# Nanobody designs against a Spiroplasma helix-turn-helix transcriptional regulator

Target, a helix-turn-helix transcriptional regulator from Spiroplasma: MINIINREFENKDLQRKDFLVAFGRRMKQLRHQKGKKFSQEKLSEVSGLHRNYISDAERGTRNVSLVAIFKIIHGLDVTIAEFFAEGFE

Starting nanobody, numbered sequentially along the chain: QVQLQESGGGLVQPGGSLRLSCAASGSISNLLLVGWYRQVPGKERELVATIVKDSGTIFADSARGRFTISRGNAKNTVYLQMNNLKPEDTAVYYCWSFQGRGSGGDTWGQGTQVTVSS

A model of the two together, with the target as the first chain:
């Protein structure tokens, strides 16, 4: 699991951009699945990342760090396996 | 909240080795992330290495192959073994952790200076 994430960050061009867009789409999907009250502000609070960081990450416009990836996954209360489950594109 | 204290910094010649220790006030096994950052004056702190709970370790590119991160036999100590040190490794090294529960938050040690110079 973690080796896949490391591999994606070792390749810096097209693969990274595609990953960032897919990551943002998945985090938004999971955030919405937690309910109407689980806002970007709530995810910011539980992940310890600034709200603007969460917003940029969901849009795929920020180079999220590996540390931030794990903070976000943990804040969404899912495992790494669940986050990158079938449907991650 | 865990408290972190680093030790083991110092002056070392290029090509040398140094082992940093981080003592935690409690068990580190339940922390989502525990590891090391470093900071060069005038730059932002950058990740060096971290243990990810139940998932393995992450290294910055500059550290891969030269540094290792490990837990001590006691559940409250983390080590950073730095080999083949270069002048570019000169920085203040911080032990760091992230628990991620409730209000989420990073915890930082006070830092230990590592200087690589002839």
């Amino acid at each position: 699991m973690i080796n896949i994430i490391n591999r994606e960050f070792e390749n810096k061009d097209l693969q990274r951009k595609d990953f960032l867009v897919a990551f943002g789409r998945r985090m938004k999907q999971l955030r919405h699945q937690k309910g109407k009250k689980f806002s970007q502000e709530k995810l910011s609070e539980v992940s310890g990342l600034h709200r603007n960081y969460i917003s940029d990450a969901e849009r795929g416009t920020r180079n999220v760090s590996l540390v931030a990836i794990f903070k976000i996954i943990h804040g969404l209360d899912v495992t790494i396996a669940e986050f990158f489950a079938e449907g991650f594109e | 909240q865990v408290q972190l204290q680093e030790s083991g910094g110092g002056l070392v010649q290029p090509g040398g080795s140094l082992r940093l220790s981080c003592a935690a006030s409690g068990s580190i096994s339940n922390l989502l992330l525990v590891g090391w950052y470093r900071q060069v004056p005038g730059k932002e702190r950058e990740l060096v290495a971290t243990i990810v709970k139940d998932s393995g370790t992450i290294f910055a590119d500059s550290a891969r192959g030269r540094f290792t991160i490990s837990r001590g036999n006691a559940k409250n100590t983390v080590y950073l073994q730095m080999n083949n040190l270069k002048p570019e490794d000169t920085a203040v090294y911080y032990c760091w952790s992230f628990q991620g529960r409730g209000s989420g938050g990073d915890t930082w040690g006070q830092g230990t200076q590592v200087t690589v110079s002839s």

Every structure and every effect on binding described here was predicted by computation, not measured.

## CDR1 and CDR2 near target Phe70

The first design changed Val52 to Ile and Ile58 to Val in the nanobody's CDR2. Both original residues lay against the target's Ile2 and Phe70, and Ile58 also reached Leu66. Predicted affinity was lower, and the starting sequence remained the current lead. No reliable complex emerged. Moving a methyl group between these positions may have disturbed the fit around Phe70, although neither replacement could be blamed individually.

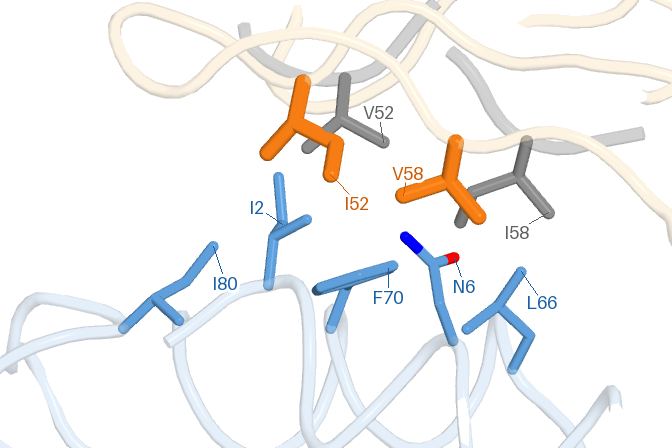
Val52 to Ile and Ile58 to Val near target Ile2, Leu66 and Phe70, with old side chains gray, new ones orange and target residues blue. Throughout, dashed lines are the polar contacts of just the one model drawn; only those that persist from model to model count as bonds in the text.

The next design combined Ser55 to Phe in CDR2 with Gly104 to Pro in CDR3. Ser55 had touched target Ile2, while Gly104 only grazed Glu45, Val46 and Gly48. The pair gave a predicted gain and became the current lead. Phe55 spanned target Ile2, Phe70 and Ile80, and Pro104 rested on Val46. Elsewhere, binder Leu33 reached target Lys71, Val52 left Ile2, and Arg64 lost its salt bridge to Glu10. Either new side chain could have helped by covering more nonpolar surface.

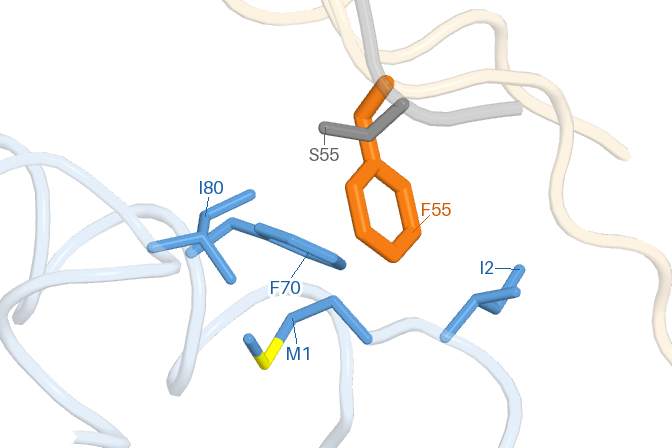
Ser55 to Phe, with target Met1, Ile2, Phe70 and Ile80.

Leu33 to Met in CDR1 was then paired with Arg101 to Lys in CDR3. The leucine had contacted target Lys71, and the arginine had brushed His74. This design outperformed the current lead in silico, and both replacements were kept. Met33 extended across target Val67, Phe70 and Lys71, whereas Lys101 remained marginal beside His74. The flexible methionine plausibly followed the helix surface more closely, but its effect was not isolated.

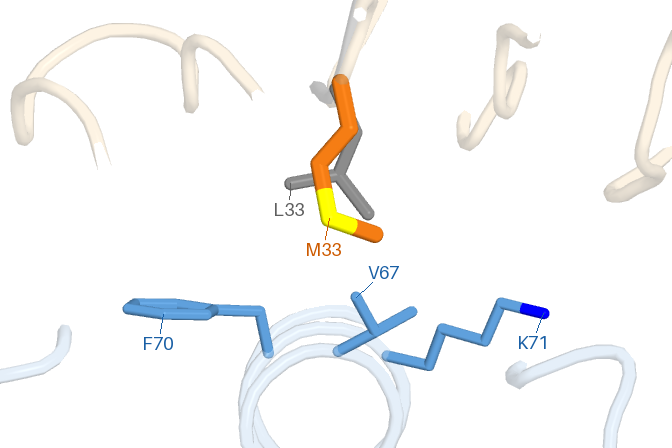
Leu33 to Met, with target Val67, Phe70 and Lys71.

Another design carried Leu32 to Asn in CDR1, a position resting on target His74, and Asp106 to Glu in CDR3, a position salt-bridged to Lys71. The modelled interface deteriorated, and neither was retained. Both new residues kept those partners, but the nanobody shifted. Its Phe55 exchanged target Ile80 for Ile5, Pro104 left Val46, and the Gly100 backbone lost a hydrogen bond to His74. A more polar residue at 32 or a longer acid at 106 may have displaced the surrounding loops.

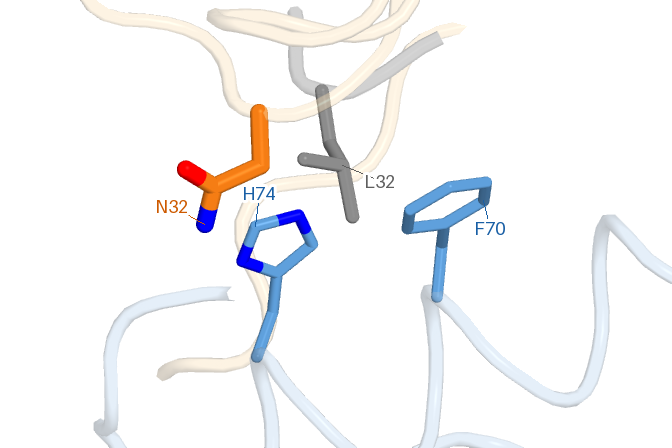
Leu32 to Asn, with target Phe70 and His74.

Phe55 to Leu was tested alone, at the binder position that covered target Ile2, Phe70 and Ile80. The result was a predicted loss, so phenylalanine stayed. Leu55 held Phe70 and Ile80 but no longer reached Ile2, suggesting that the smaller side chain covered this patch less fully in this design.

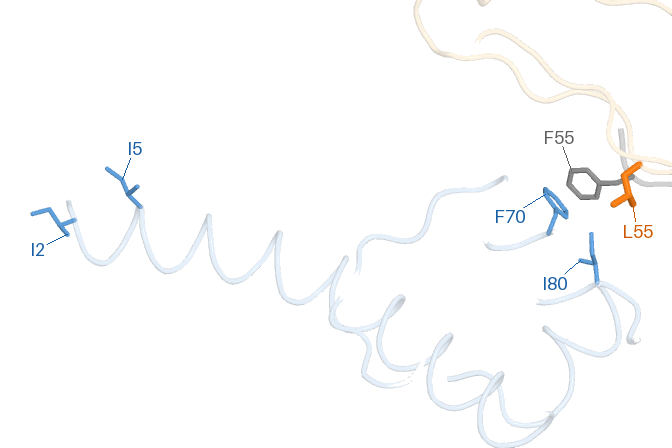
Phe55 to Leu, with target Ile2, Ile5, Phe70 and Ile80.

## The surface around target Lys71 and His74

Phe55 to Ser was combined with Phe98 to Arg in CDR3. The former ring had covered target Ile2, Phe70 and Ile80, and the latter had lain against Lys71. Predicted affinity was far lower than for the current lead, and the complex could not be modelled with confidence. Serine gave up hydrophobic bulk, while arginine would have brought a positive charge close to the target's lysine.

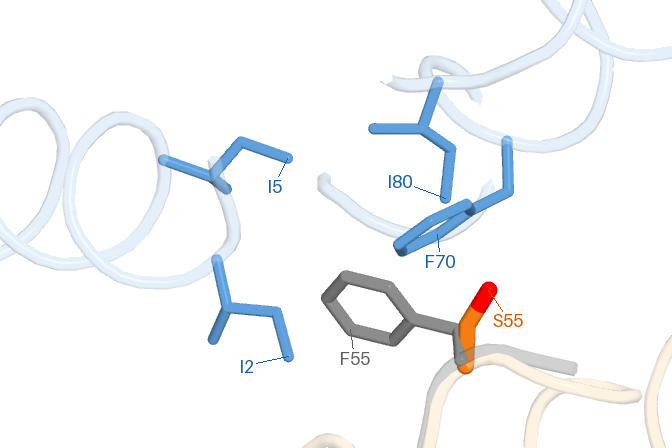
Phe55 to Ser, laid onto the earlier design's pose, with target Ile2, Ile5, Phe70 and Ile80.

The same two rings, one on the target's Ile2 patch and one on Lys71, were next changed by Phe55 to Arg and Phe98 to Lys. A large predicted loss followed, with no dependable binding arrangement. One charge would have faced nonpolar residues and the other a like charge, and either could have been costly.

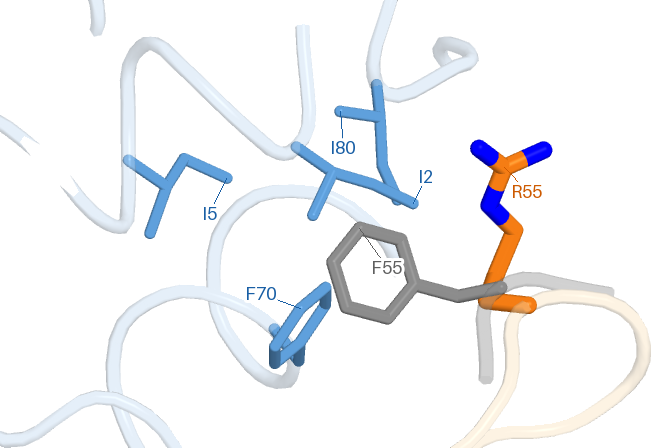
Phe55 to Arg, laid onto the earlier design's pose, with target Ile2, Ile5, Phe70 and Ile80.

In CDR1, Leu32 to Asp accompanied Met33 to Tyr. Leu32 had touched target His74, and Met33 had lain along Val67, Phe70 and Lys71. The design was far inferior by the score, and its placement on the target was uncertain. Aspartate may have been expensive to bury, or the rigid tyrosine may not have fitted the space occupied by methionine.

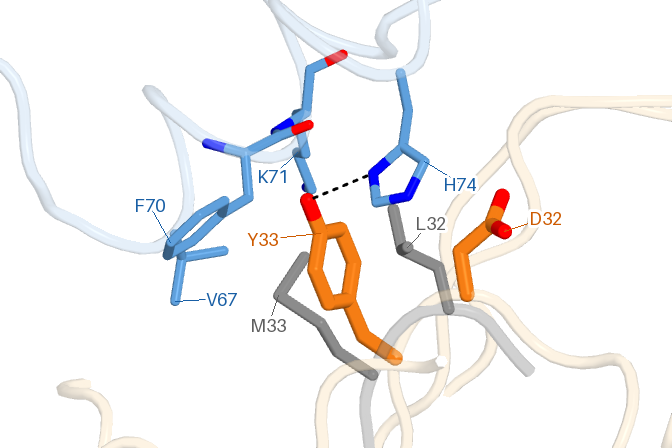
Leu32 to Asp and Met33 to Tyr, with target Val67, Phe70, Lys71 and His74.

Phe98 to Gln and Asp106 to Gln addressed two binder residues that met target Lys71, through side-chain packing and a salt bridge respectively. Together they underperformed badly in silico and yielded no trustworthy complex. A ring can cover the hydrocarbon stem of lysine while an acid pairs with its charged tip, and glutamine was probably a poor substitute in at least one role.

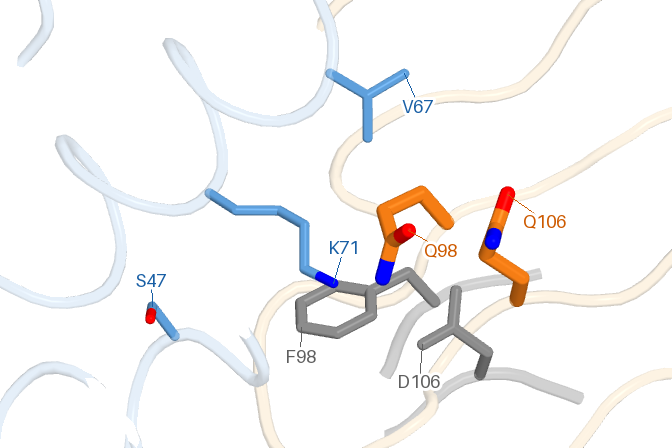
Phe98 to Gln and Asp106 to Gln, with target Ser47, Val67 and Lys71.

A further CDR3 design made the replacements Phe98 to Leu and Gly100 to Leu. Phe98 had contacted target Lys71, and the Gly100 backbone had hydrogen-bonded to His74. Predicted affinity fell steeply, and no well-defined complex was obtained. Both replacements were nonpolar, so the likelier problem was shape: a missing flat ring at 98, added bulk at 100, or both.

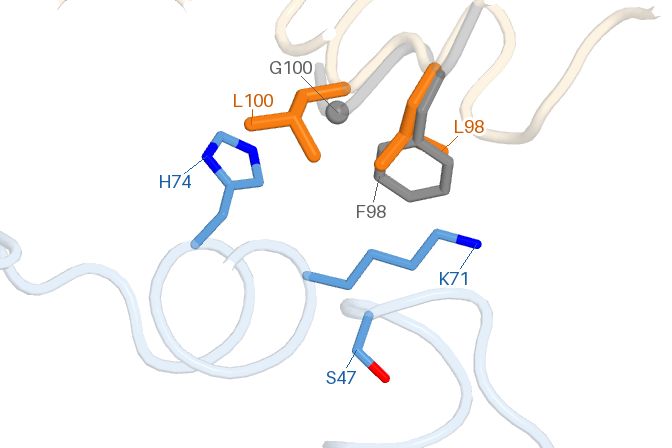
Phe98 to Leu and Gly100 to Leu, laid onto the earlier design's pose, with target Ser47, Lys71 and His74.

Those same partners of target Lys71 and His74 were then changed by Phe98 to Tyr and Gly100 to Asn. The design was inferior by the score, leaving the current lead in place. Tyr98 stayed against Lys71 and added a hydrogen bond to the backbone of target Ser47, but Asn100 lost the bond to His74 and scarcely met it. Any benefit from the hydroxyl may have been outweighed by giving up glycine.

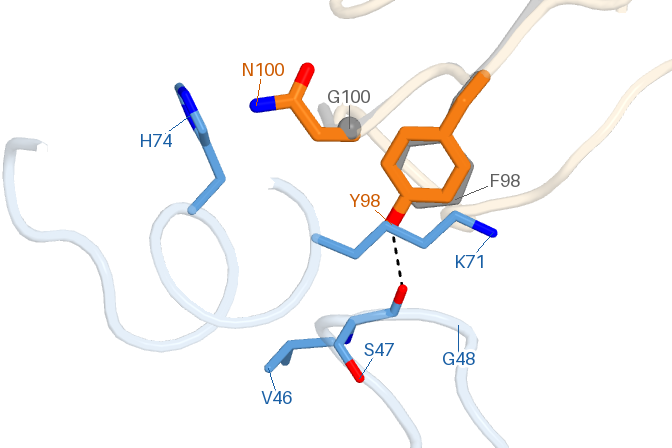
Phe98 to Tyr and Gly100 to Asn, with target Val46, Ser47, Gly48, Lys71 and His74.

Leu32 to Tyr was introduced on its own, at the CDR1 position adjoining target His74. The modelled interface improved, and this design became the current lead. Tyr32 contacted both Phe70 and His74, which lie one turn apart on a target helix. Bridging these rings with a broad aromatic side chain apparently more than compensated for losing the hydrogen bond from the binder's Gly100 backbone to His74.

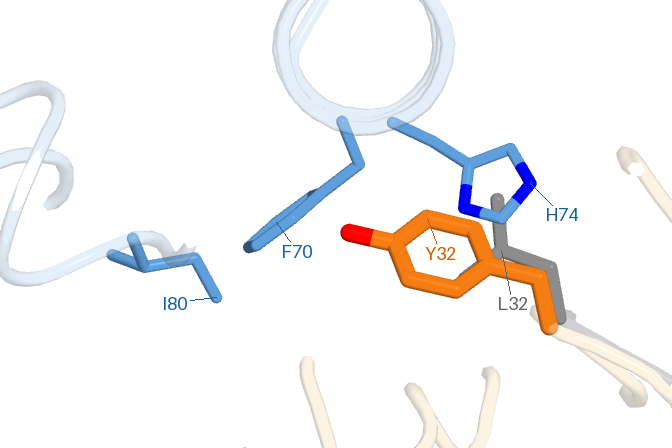
Leu32 to Tyr, with target Phe70, His74 and Ile80.

Ile58 to Val was next paired with Phe98 to Trp. In the current lead, Ile58 sat against target Leu66 and Phe70, and Phe98 against Ser47 and Lys71. Predicted affinity was higher, and both replacements were carried forward. Val58 preserved its partners, while Trp98 additionally reached His74. Binder Leu47 also gained target Leu66, Lys101 gained Val46, and Arg64 recovered its salt bridge to Glu10. The larger ring was a plausible contributor, though it was not tested alone. Valine was evidently acceptable at 58 in this background.

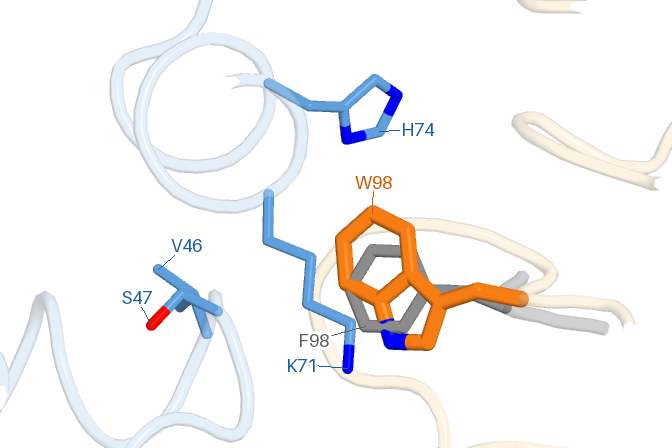
Phe98 to Trp, with target Val46, Ser47, Lys71 and His74.

## The CDR3 tip and the CDR2 contacts

Gly100 to Glu was combined with Lys101 to Gly. Gly100 only skimmed target Val46 and His74. Lys101 by now lay along Val46, His74 and Asp77, with a hydrogen bond from its backbone to His74 and a salt bridge to Asp77, which sits in a target loop. The predicted loss was large, and no convincing complex formed. Removing the lysine and adding an acid near Asp77 probably worked against the local charge pairing, and glutamate may also have crowded the binder loop.

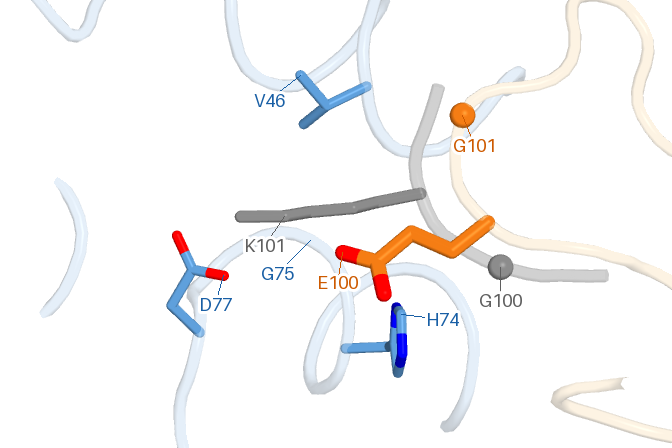
Gly100 to Glu and Lys101 to Gly, laid onto the earlier design's pose, with target Val46, His74, Gly75 and Asp77.

Another design joined Val52 to Phe, at a position touching target Phe70, with Gly100 to Glu, at the edge of Val46 and His74. It fell far below the current lead in silico, and the binding geometry was unresolved. Phenylalanine may have been too large beside target Phe70, but the glutamate shared with the preceding design could also have accounted for the result.

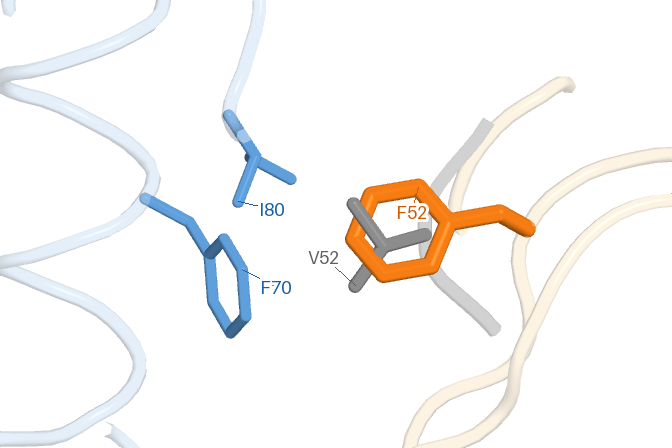
Val52 to Phe, laid onto the earlier design's pose, with target Phe70 and Ile80.

Phe55 to Leu was paired with Gly102 to Asn. Phe55 had covered target Ile2, Phe70 and Ile80, and Gly102 had formed a main-chain hydrogen bond with the Val46 backbone. Predicted affinity was essentially unchanged, and the current lead was retained. Leu55 kept the ring's partners this time, whereas Asn102 made no lasting target contact and binder Leu47 left Leu66. These losses may have been offset by binder Pro104 meeting Val46, and by Asp54 settling against Ile80 and hydrogen-bonding to its backbone.

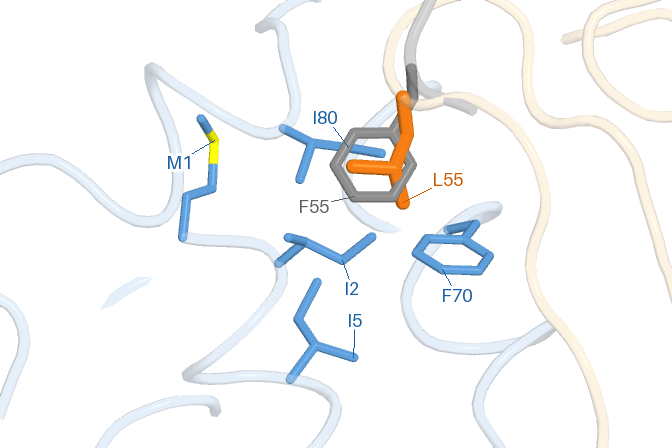
Phe55 to Leu, with target Met1, Ile2, Ile5, Phe70 and Ile80.

Tyr32 to Arg and Phe55 to Met replaced two binder rings that touched target Phe70, the first also meeting His74 and the second Ile2 and Ile80. The modelled interface deteriorated sharply. Both new side chains lost Phe70 while keeping their other partners. Binder Met33 gained Val67, but Lys101 packed less against Asp77 and Gly102 lost its bond to Val46. Uncovering target Phe70 was a likely cause.

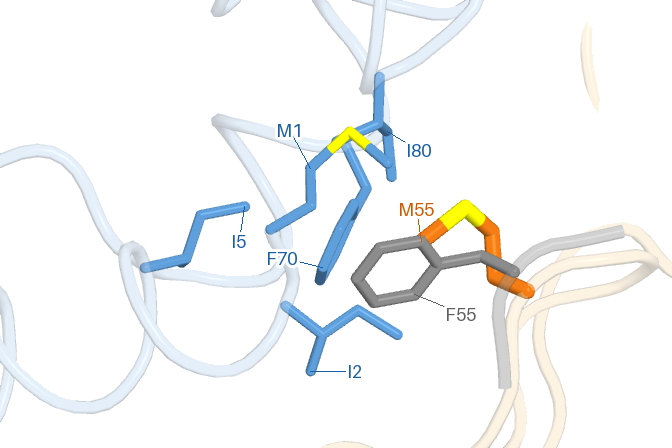
Phe55 to Met, with target Met1, Ile2, Ile5, Phe70 and Ile80.

Gly100 to Leu was examined alone, where the glycine made only glancing contact with target Val46 and His74. The design was far inferior by the score. Leu100 settled against both residues, but the neighbouring Lys101 lost its packing with them and its backbone hydrogen bond to His74. The added side chain seemed to take the lysine's place, and may also have restricted a loop shape that glycine allowed.

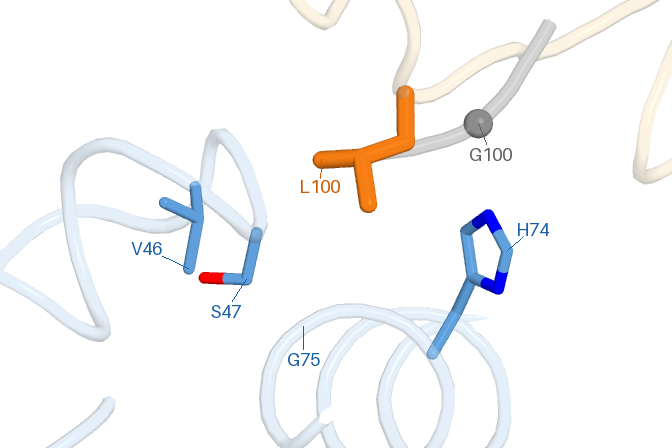
Gly100 to Leu, with target Val46, Ser47, His74 and Gly75.

Phe55 to Leu, on the target's Ile2, Phe70 and Ile80 patch, was combined with Gly100 to Lys, bordering Val46 and His74. This gave a large predicted loss and was not kept. Lys100 contacted target Val46, His74 and Gly75 and formed a salt bridge with Asp77. However, binder Lys101 lost both its packing and its hydrogen bond with His74, Leu55 missed Ile2, and Leu47 left Leu66. As with leucine at 100, the new contacts appeared to come at the expense of Lys101, although the replacement at 55 may have contributed.

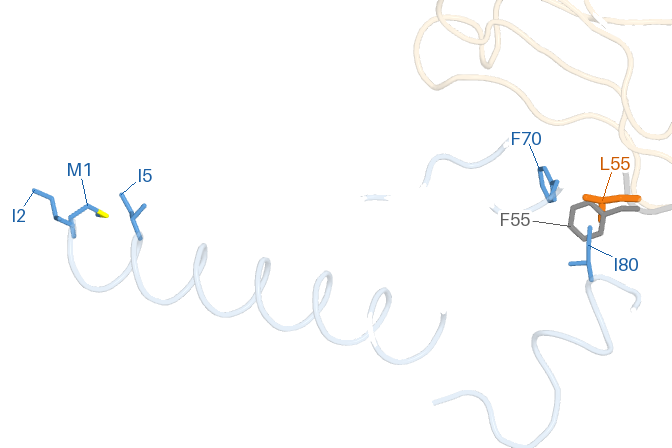
Phe55 to Leu, with target Met1, Ile2, Ile5, Phe70 and Ile80.

## The resulting interface and the target's preferences

The best design overall had this sequence: QVQLQESGGGLVQPGGSLRLSCAASGSISNLYMVGWYRQVPGKERELVATIVKDFGTVFADSARGRFTISRGNAKNTVYLQMNNLKPEDTAVYYCWSWQGKGSPGDTWGQGTQVTVSS

It carried Leu32 to Tyr, Leu33 to Met, Ser55 to Phe, Ile58 to Val, Phe98 to Trp, Arg101 to Lys and Gly104 to Pro. Its predicted affinity was far higher than that of the starting nanobody, and its interface was modelled with confidence.

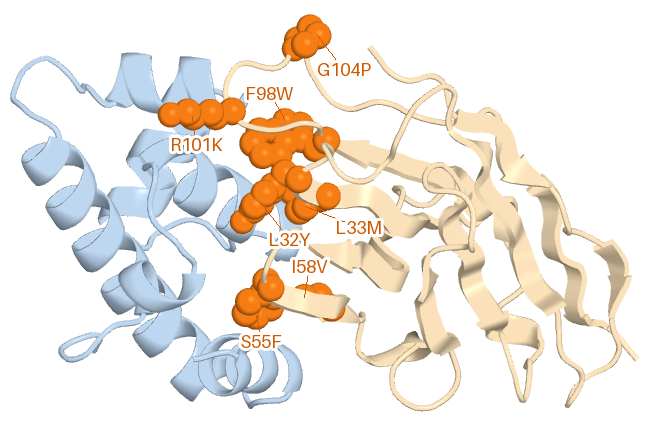
The whole final complex, with the target pale blue, the binder pale orange and side chains that differ from the start as orange spheres.

The predictions favored close nonpolar coverage of target Phe70, supplied by binder Tyr32, Met33, Val52, Phe55 and Val58. Tyrosine at 32 was the only predicted gain shown by a single replacement. Position 55 suited a large hydrophobic residue reaching Ile2 and Ile80, with phenylalanine more dependable than leucine. Binder Tyr37, Leu47 and Trp96 extended the coverage to target Val67, and Leu47 also met Leu66.

Around target Lys71 and His74, the models preferred an aromatic residue at binder position 98, with tryptophan in the best design, and glycine at 100. Complementary charges bordered this core: binder Asp106 with target Lys71, Lys101 with Asp77, and Arg64 with Glu10, although binder Asp61 also lay near that glutamate.

The predictions argued against any side chain tested at 100, even one that made new contacts. From paired replacements, and thus less certainly, they also disfavored charged or small polar residues at 32, 55 and 98, enlargement of Val52, tyrosine at 33, and removal of Lys101 or of the acid at 106.